User: The target is a bacterial excinuclease ABC subunit C, and the binder is a 94-residue minibinder. How does the starting design sit?

Target: MATSEHFFYVLECIDGSYYAGYTNDLERRLRVHNEGKGAKYTRGRLPVRYVYREMYETKREAMQAEYQFKTLNRSQKEQYIRKERTE

Starting design: SEESISPEYLKEQGKKVHEMAKAGKPASEVRKKLHSVYARFQLRALKAQGVSEKEAAELAQKNIDKRLKRAKKDGISEKEAIRRLVELLYEVLQ

This is the structural model for those sequences.
């Protein structure tokens, strides 16, 4: 059965700030951002790069992770990014 | 002016600043070139939204300054922070 990929991702912007989002295609989404065709927040802070990405079984789960990440302060966001990468 | 923000021009300019950094050029020289290339990258990326050349240059300066301020907080030298910015811009432009 064909599967849809569901990614929660975090970008680091040029100014060091973070932008969280959802996509089903990480490579295309990064290109859209860096071509200035993405969100207003990132368009003012190009270029951007991934600092975190995680695949989820459903779109809802990926969007929940995005929502949760957005509630964190800076220190908590950095801890989230680093902790999830210790595997 | 359109030539100055074409993908081909920006790719070449990114390569030039990258080579300046690798050659060990003074940080002030690399920073000036970085700002020029980055401002044109911003102008290209934001042209459809009506961002002026002046606005793009100001935004570029603001973003570089924020990045350098954060690097200082993290104990990263200005020279190293500039080198990392050059690498990032070069990679995006290729």
């Amino acid at each position: 059965m064909a599967t849809s990929e569901h990614f929660f991702y975090v970008l680091e912007c040029i100014d060091g700030s973070y932008y969280a989002g959802y996509t089903n295609d990480l490579e295309r989404r990064l290109r859209v951002h860096n071509e200035g065709k993405g969100a207003k927040y990132t368009r003012g802070r190009l270029p951007v790069r991934y600092v975190y990405r995680e695949m989820y079984e459903t779109k809802r789960e990926a969007m929940q992770a995005e929502y949760q990440f957005k509630t964190l302060n800076r220190s908590q966001k950095e801890q989230y990014i680093r902790k999830e990468r210790t595997e | 002016s359109e030539e100055s923000i074409s993908p081909e021009y920006l790719k070449e300019q990114g390569k030039k600043v990258h080579e300046m950094a690798k050659a060990g050029k003074p940080a002030s020289e690399v920073r000036k070139k970085l700002h020029s290339v980055y401002a044109r990258f911003q102008l290209r990326a934001l042209k459809a939204q009506g961002v002026s050349e002046k606005e793009a240059a100001e935004l570029a300066q603001k973003n570089i300054d924020k990045r350098l301020k954060r690097a200082k907080k993290d104990g990263i030298s200005e020279k190293e922070a500039i080198r990392r910015l050059v690498e990032l811009l070069y990679e995006v432009l290729q």

Reply: Its second, third and fourth helices meet two target loops, one carrying Ile14 and Asp15, the other Leu46 and Pro47. Binder Tyr38, Asn63, Arg67 and Leu85 surround target Ile14, while binder Phe41, Leu88 and Val92 lie against target Pro47. All structures and binding outcomes here are computed, not measured.

User: What happens on swapping binder asparagine 63 to tyrosine?

Reply: This candidate is far inferior by the score. In the third helix, Asn63 rests on target Ile14 and hydrogen-bonds to the backbone of target Gly44. With tyrosine, the binder cannot be placed reliably, so crowding by the ring is only a guess. The start remains the incumbent, the best design so far.

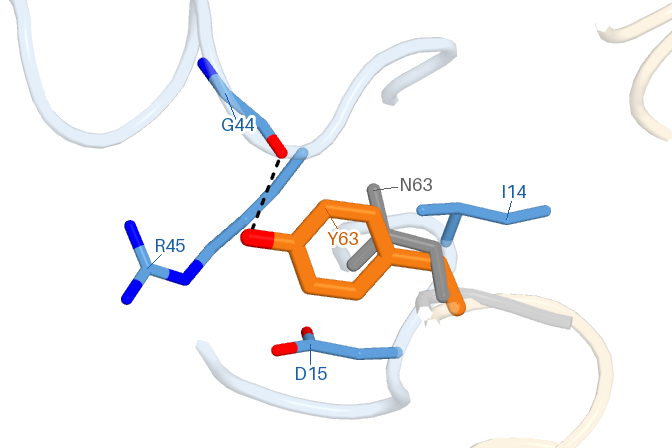
Binder asparagine 63 (gray) to tyrosine (orange), with target Ile14, Asp15, Gly44 and Arg45 in blue. Dashes in these pictures mark polar contacts in a single prediction; the text counts only contacts that most of the models share.

User: And leucine 85 to lysine?

Reply: It is predicted to weaken binding greatly and is dropped. Leu85, in the fourth helix, touches target Ile14. The lysine version has no dependable modelled arrangement, but burying a charge against a hydrophobic side chain is plausibly costly.

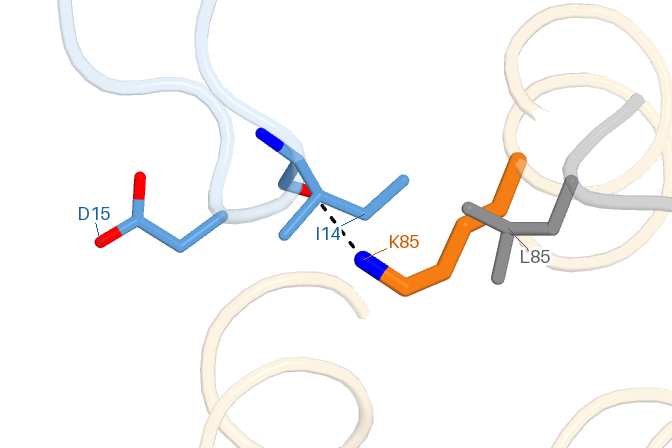
Binder leucine 85 to lysine, with target Ile14 and Asp15.

User: What about leucine 85 to methionine?

Reply: By the score it is far superior, and it becomes the incumbent. Met85 still touches target Ile14, and its flexible, nonpolar chain may let the helices settle differently. Binder Gln49 and Arg70 gain hydrogen bonds to the target backbone at Gly36 and Asp15, respectively, although some contacts go, including binder Arg67's bond to target Cys13.

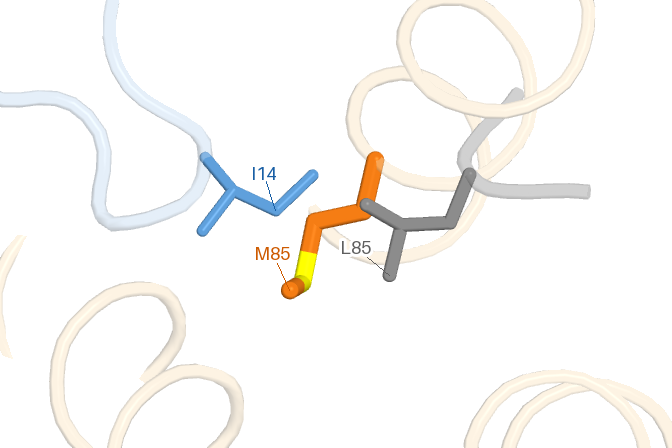
Binder leucine 85 to methionine, with target Ile14.

User: How does glutamate 91 to aspartate fare?

Reply: Predicted binding is about unchanged, so the incumbent stays. Glu91, in the fourth helix, forms a salt bridge with target Arg49, which the shorter aspartate hardly reaches. That bridge appears dispensable.

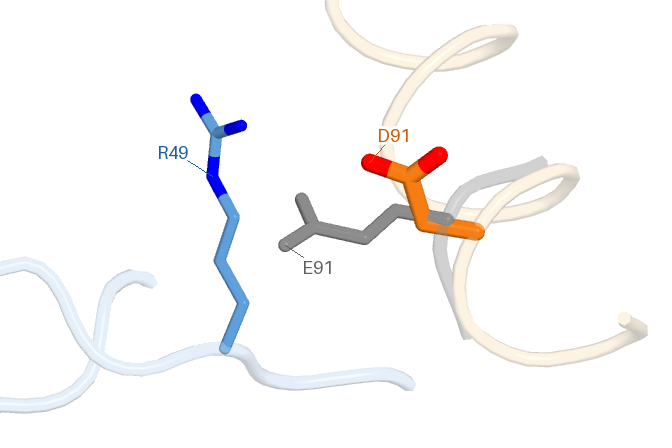
Binder glutamate 91 to aspartate, with target Arg49.

User: Take alanine 45 to arginine together with arginine 70 to histidine.

Reply: The pair scores level with the incumbent and is not kept. In the second helix, Ala45 only grazes the target, whereas arginine lies against target Leu46 and bonds to the backbone of target Arg43. In the third, His70 keeps contact with target Gly16 and Arg74 but loses the bond to Asp15. Gains and losses may cancel, or neither may matter much.

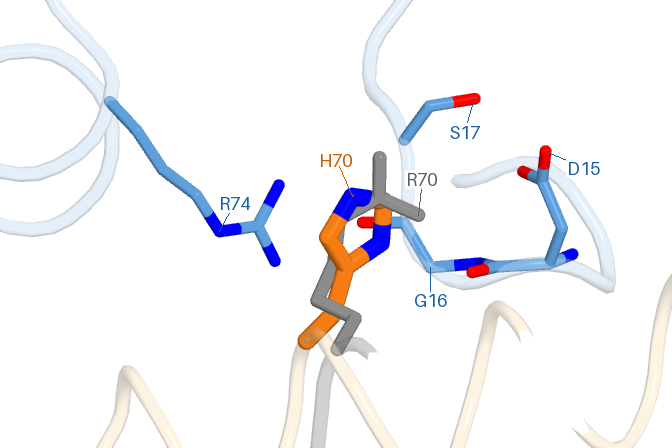
Binder arginine 70 to histidine, with target Asp15, Gly16, Ser17 and Arg74.

User: What does asparagine 63 to tyrosine do with Met85 present?

Reply: It is again predicted to weaken binding greatly, so Asn63 stays. Tyrosine retains the contact with target Ile14 and the Gly44 backbone bond, and also reaches target Asp15 and Arg45. Binder Gln42 gains a bond to the target backbone while Gln49 loses one. These contacts do not explain so large a drop, though the ring may be too bulky here.

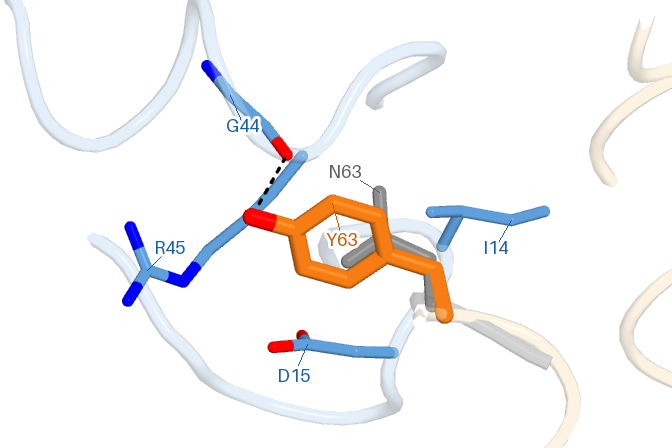
Binder asparagine 63 to tyrosine, with target Ile14, Asp15, Gly44 and Arg45.

User: How about leucine 46 to isoleucine plus leucine 88 to tyrosine?

Reply: This candidate is inferior by the score and is set aside. Binder Ile46, in the second helix, meets target Arg43 more fully than leucine does. In the fourth helix, Leu88 spans target Glu12, Ile14, Pro47, Val48 and Arg49, and tyrosine loses Pro47 and Val48. A flat ring may fit that patch poorly, but neither swap is tested alone.

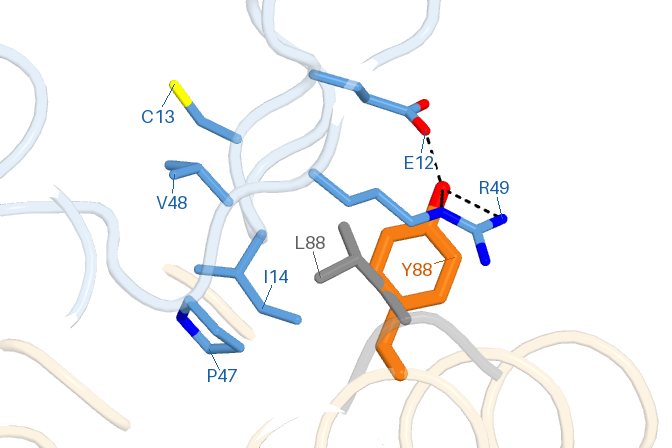
Binder leucine 88 to tyrosine, with target Glu12, Ile14, Pro47, Val48 and Arg49.

User: And glutamine 42 to isoleucine with arginine 70 to glutamine?

Reply: Together they are predicted to strengthen binding, and both join Met85 in the incumbent. Gln42, in the second helix, only brushes target Leu46, and isoleucine makes no lasting contact. Gln70 gives up arginine's bond to target Asp15 but still touches target Arg74, now without a positive charge beside it. Less repulsion could help, though histidine here brings no gain in its own pairing, and the credit cannot be divided.

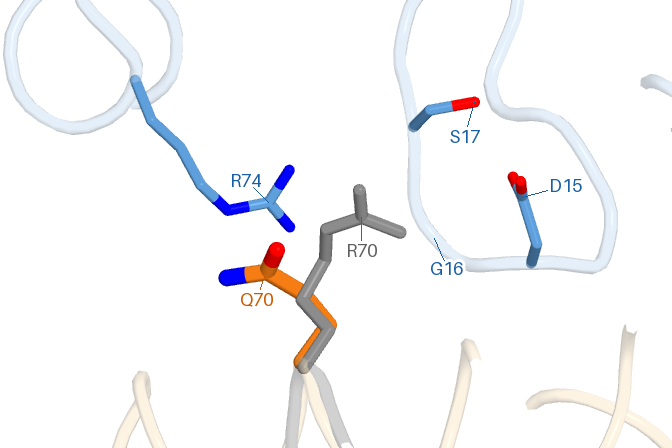
Binder arginine 70 to glutamine, with target Asp15, Gly16, Ser17 and Arg74.

User: What of aspartate 74 to asparagine?

Reply: The swap is predicted to weaken binding and is not carried forward. Binder Asp74, in the third helix, forms a salt bridge with target Arg74, despite lying near the negative target Glu78. Neutral asparagine holds no steady contact, and binder Gln70 shifts from target Arg74 to Gly16. Losing both contacts with Arg74 may be the cost in this design.

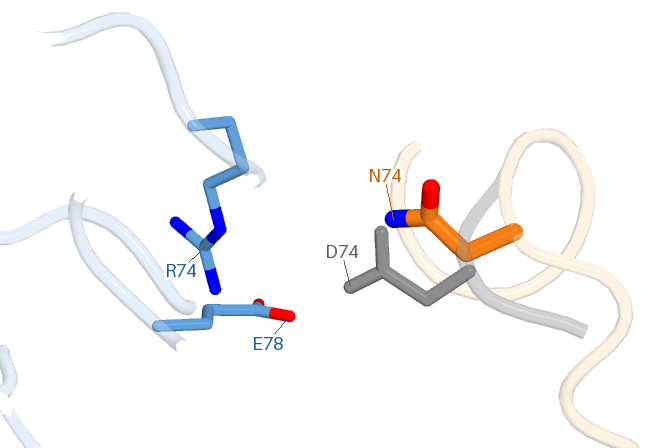
Binder aspartate 74 to asparagine, with target Arg74 and Glu78.

User: How does tyrosine 38 to leucine compare?

Reply: It is superior by the score, and Leu38 enters the incumbent. From the second helix, tyrosine touches target Ile14, Leu46 and Pro47 and bonds to the backbone of that leucine. Leu38 keeps only Ile14, but binder Phe41 now reaches target Asn34, and binder Leu46 meets target Arg43. A smaller side chain may let the rest of the helix sit better.

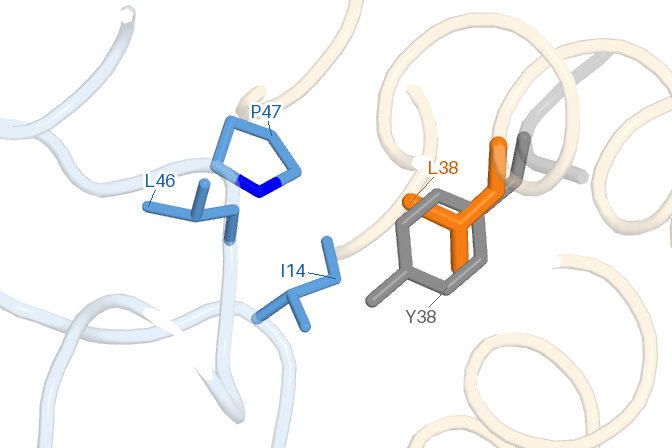
Binder tyrosine 38 to leucine, with target Ile14, Leu46 and Pro47.

User: Consider glutamate 19 to aspartate with leucine 38 to isoleucine.

Reply: The score hardly moves, and the incumbent stands. Position 19, in the first helix, has no lasting target contact either way. Ile38 touches target Ile14 as leucine does. Binder Ala45 gains contact with target Glu35, while binder Leu89 and Val92 lose target Pro47 and Asn34, respectively.

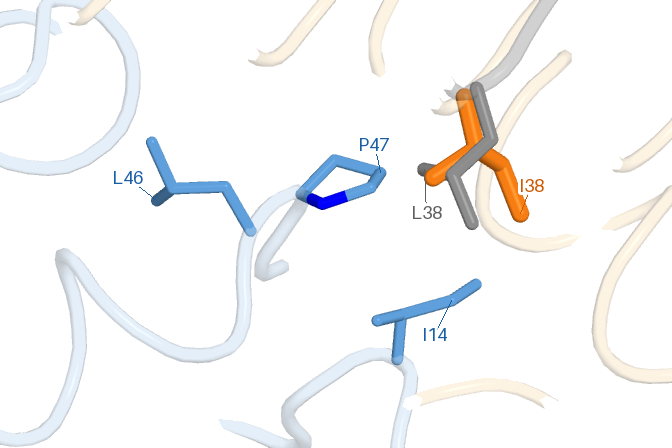
Binder leucine 38 to isoleucine, with target Ile14, Leu46 and Pro47.

User: What about lysine 25 to valine and glutamine 70 to glutamate?

Reply: Predicted binding stays much the same, and neither is kept. Position 25 lies in a binder loop and engages the target in neither form. Glu70 loses glutamine's contact with target Arg74, and binder Asp74 loses its salt bridge too. An opposite charge nearby does not guarantee a pairing.

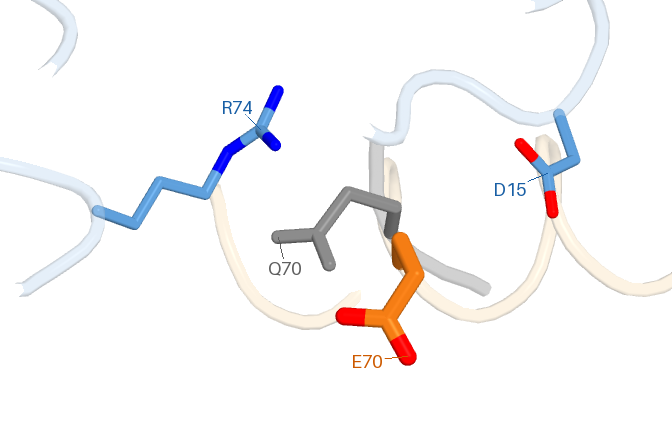
Binder glutamine 70 to glutamate, with target Asp15 and Arg74.

User: And glutamine 49 to lysine with aspartate 74 to asparagine?

Reply: This candidate roughly ties with the incumbent, which stays. From a binder loop, Gln49 hydrogen-bonds to target Arg43 and the Gly36 backbone. Lysine loses both bonds and lies against Arg43 despite their like charges. Asn74 again gives up the salt bridge, so its earlier penalty may depend on the surrounding design or be offset here. The contacts do not settle which.

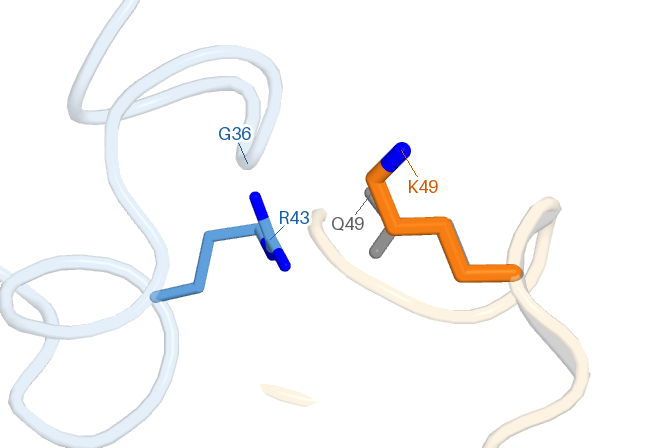
Binder glutamine 49 to lysine, with target Gly36 and Arg43.

User: What does arginine 67 to lysine do?

Reply: It is comparable by the score, so Arg67 remains. This third-helix arginine forms a salt bridge with target Glu12, bonds to the Ile14 backbone and touches Asp15 and Gly16. Lysine preserves the bridge and the Asp15 contact, suggesting that either long, positive side chain suffices.

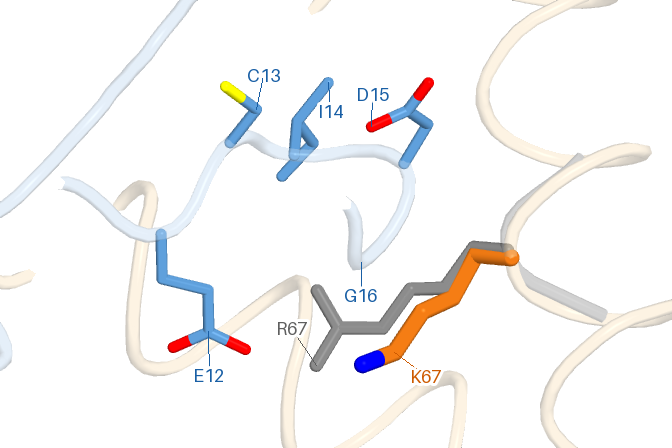
Binder arginine 67 to lysine, with target Glu12, Ile14, Asp15 and Gly16.

User: Suppose leucine 38 to isoleucine is combined with glutamine 49 to lysine.

Reply: No real change in binding is predicted, and the incumbent holds. Ile38 keeps the contact with target Ile14, while Lys49 again trades hydrogen bonds for packing against target Arg43. This agrees with their earlier pairings, where both appear tolerated.

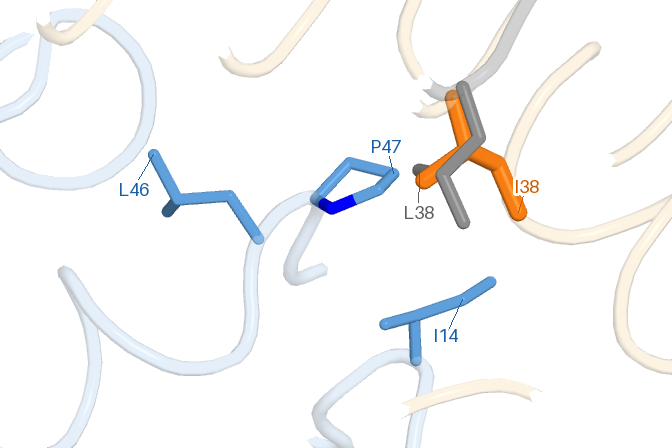
Binder leucine 38 to isoleucine, with target Ile14, Leu46 and Pro47.

User: How about asparagine 63 to serine with glutamine 70 to glutamate?

Reply: The pair is about even by the score and is not adopted. Ser63 touches target Asp15 but loses Ile14 and the Gly44 bond, while Glu70 again lets go of target Arg74. Binder Ala45 and Leu46 gain contacts that may compensate. The asparagine's hydrogen bond thus seems nonessential.

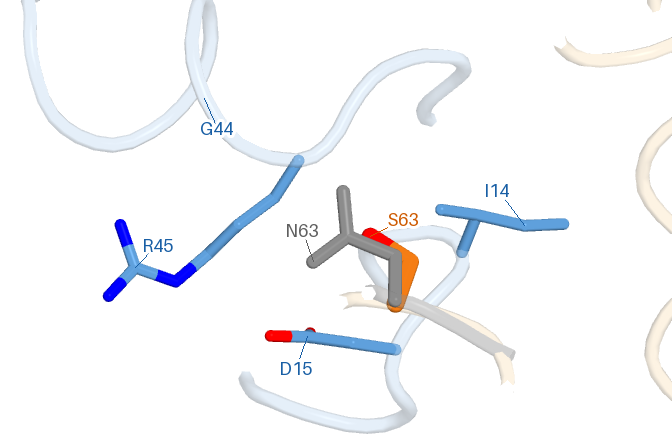
Binder asparagine 63 to serine, with target Ile14, Asp15, Gly44 and Arg45.

User: Which design is best overall?

Reply: It is the incumbent carrying Leu38, Ile42, Gln70 and Met85. It is far superior to the start by the score, and its interface is confidently predicted.

Its sequence: SEESISPEYLKEQGKKVHEMAKAGKPASEVRKKLHSVLARFILRALKAQGVSEKEAAELAQKNIDKRLKQAKKDGISEKEAIRRMVELLYEVLQ

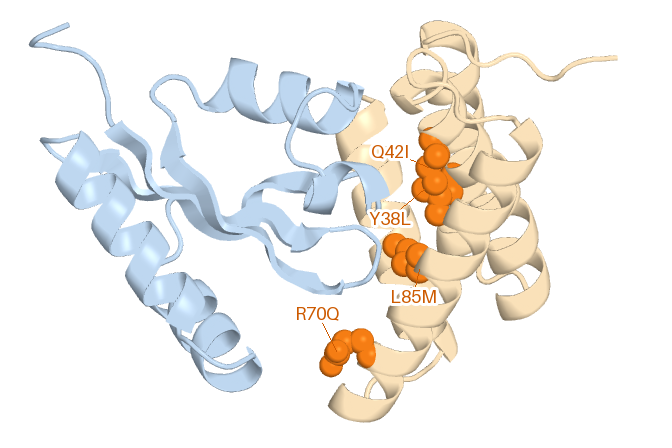
The whole complex, with the target pale blue, the binder pale orange and side chains that differ from the start as orange spheres.

User: What does this target want from a binder?

Reply: The predictions favor nonpolar, nonaromatic side chains around target Ile14: methionine at binder position 85, leucine or isoleucine at 38, and probably leucine at 88. Binder Phe41, Leu89 and Val92 cover target Pro47, though they are never varied.

Around that core, they favor a small polar residue at binder position 63 and accept either arginine or lysine at 67, facing target Glu12. Binder Gln70 with Ile42 is favored as a pair. Aspartate is the safer choice at binder position 74, although its salt bridge is sometimes lost without penalty, and the polar contacts at 49 and 91 look negotiable.

The clearest things to avoid are tyrosine at 63 and lysine at 85, followed by Tyr88 combined with Ile46. For predicted binding, the fit around target Ile14 appears to matter more than how many contacts a side chain makes.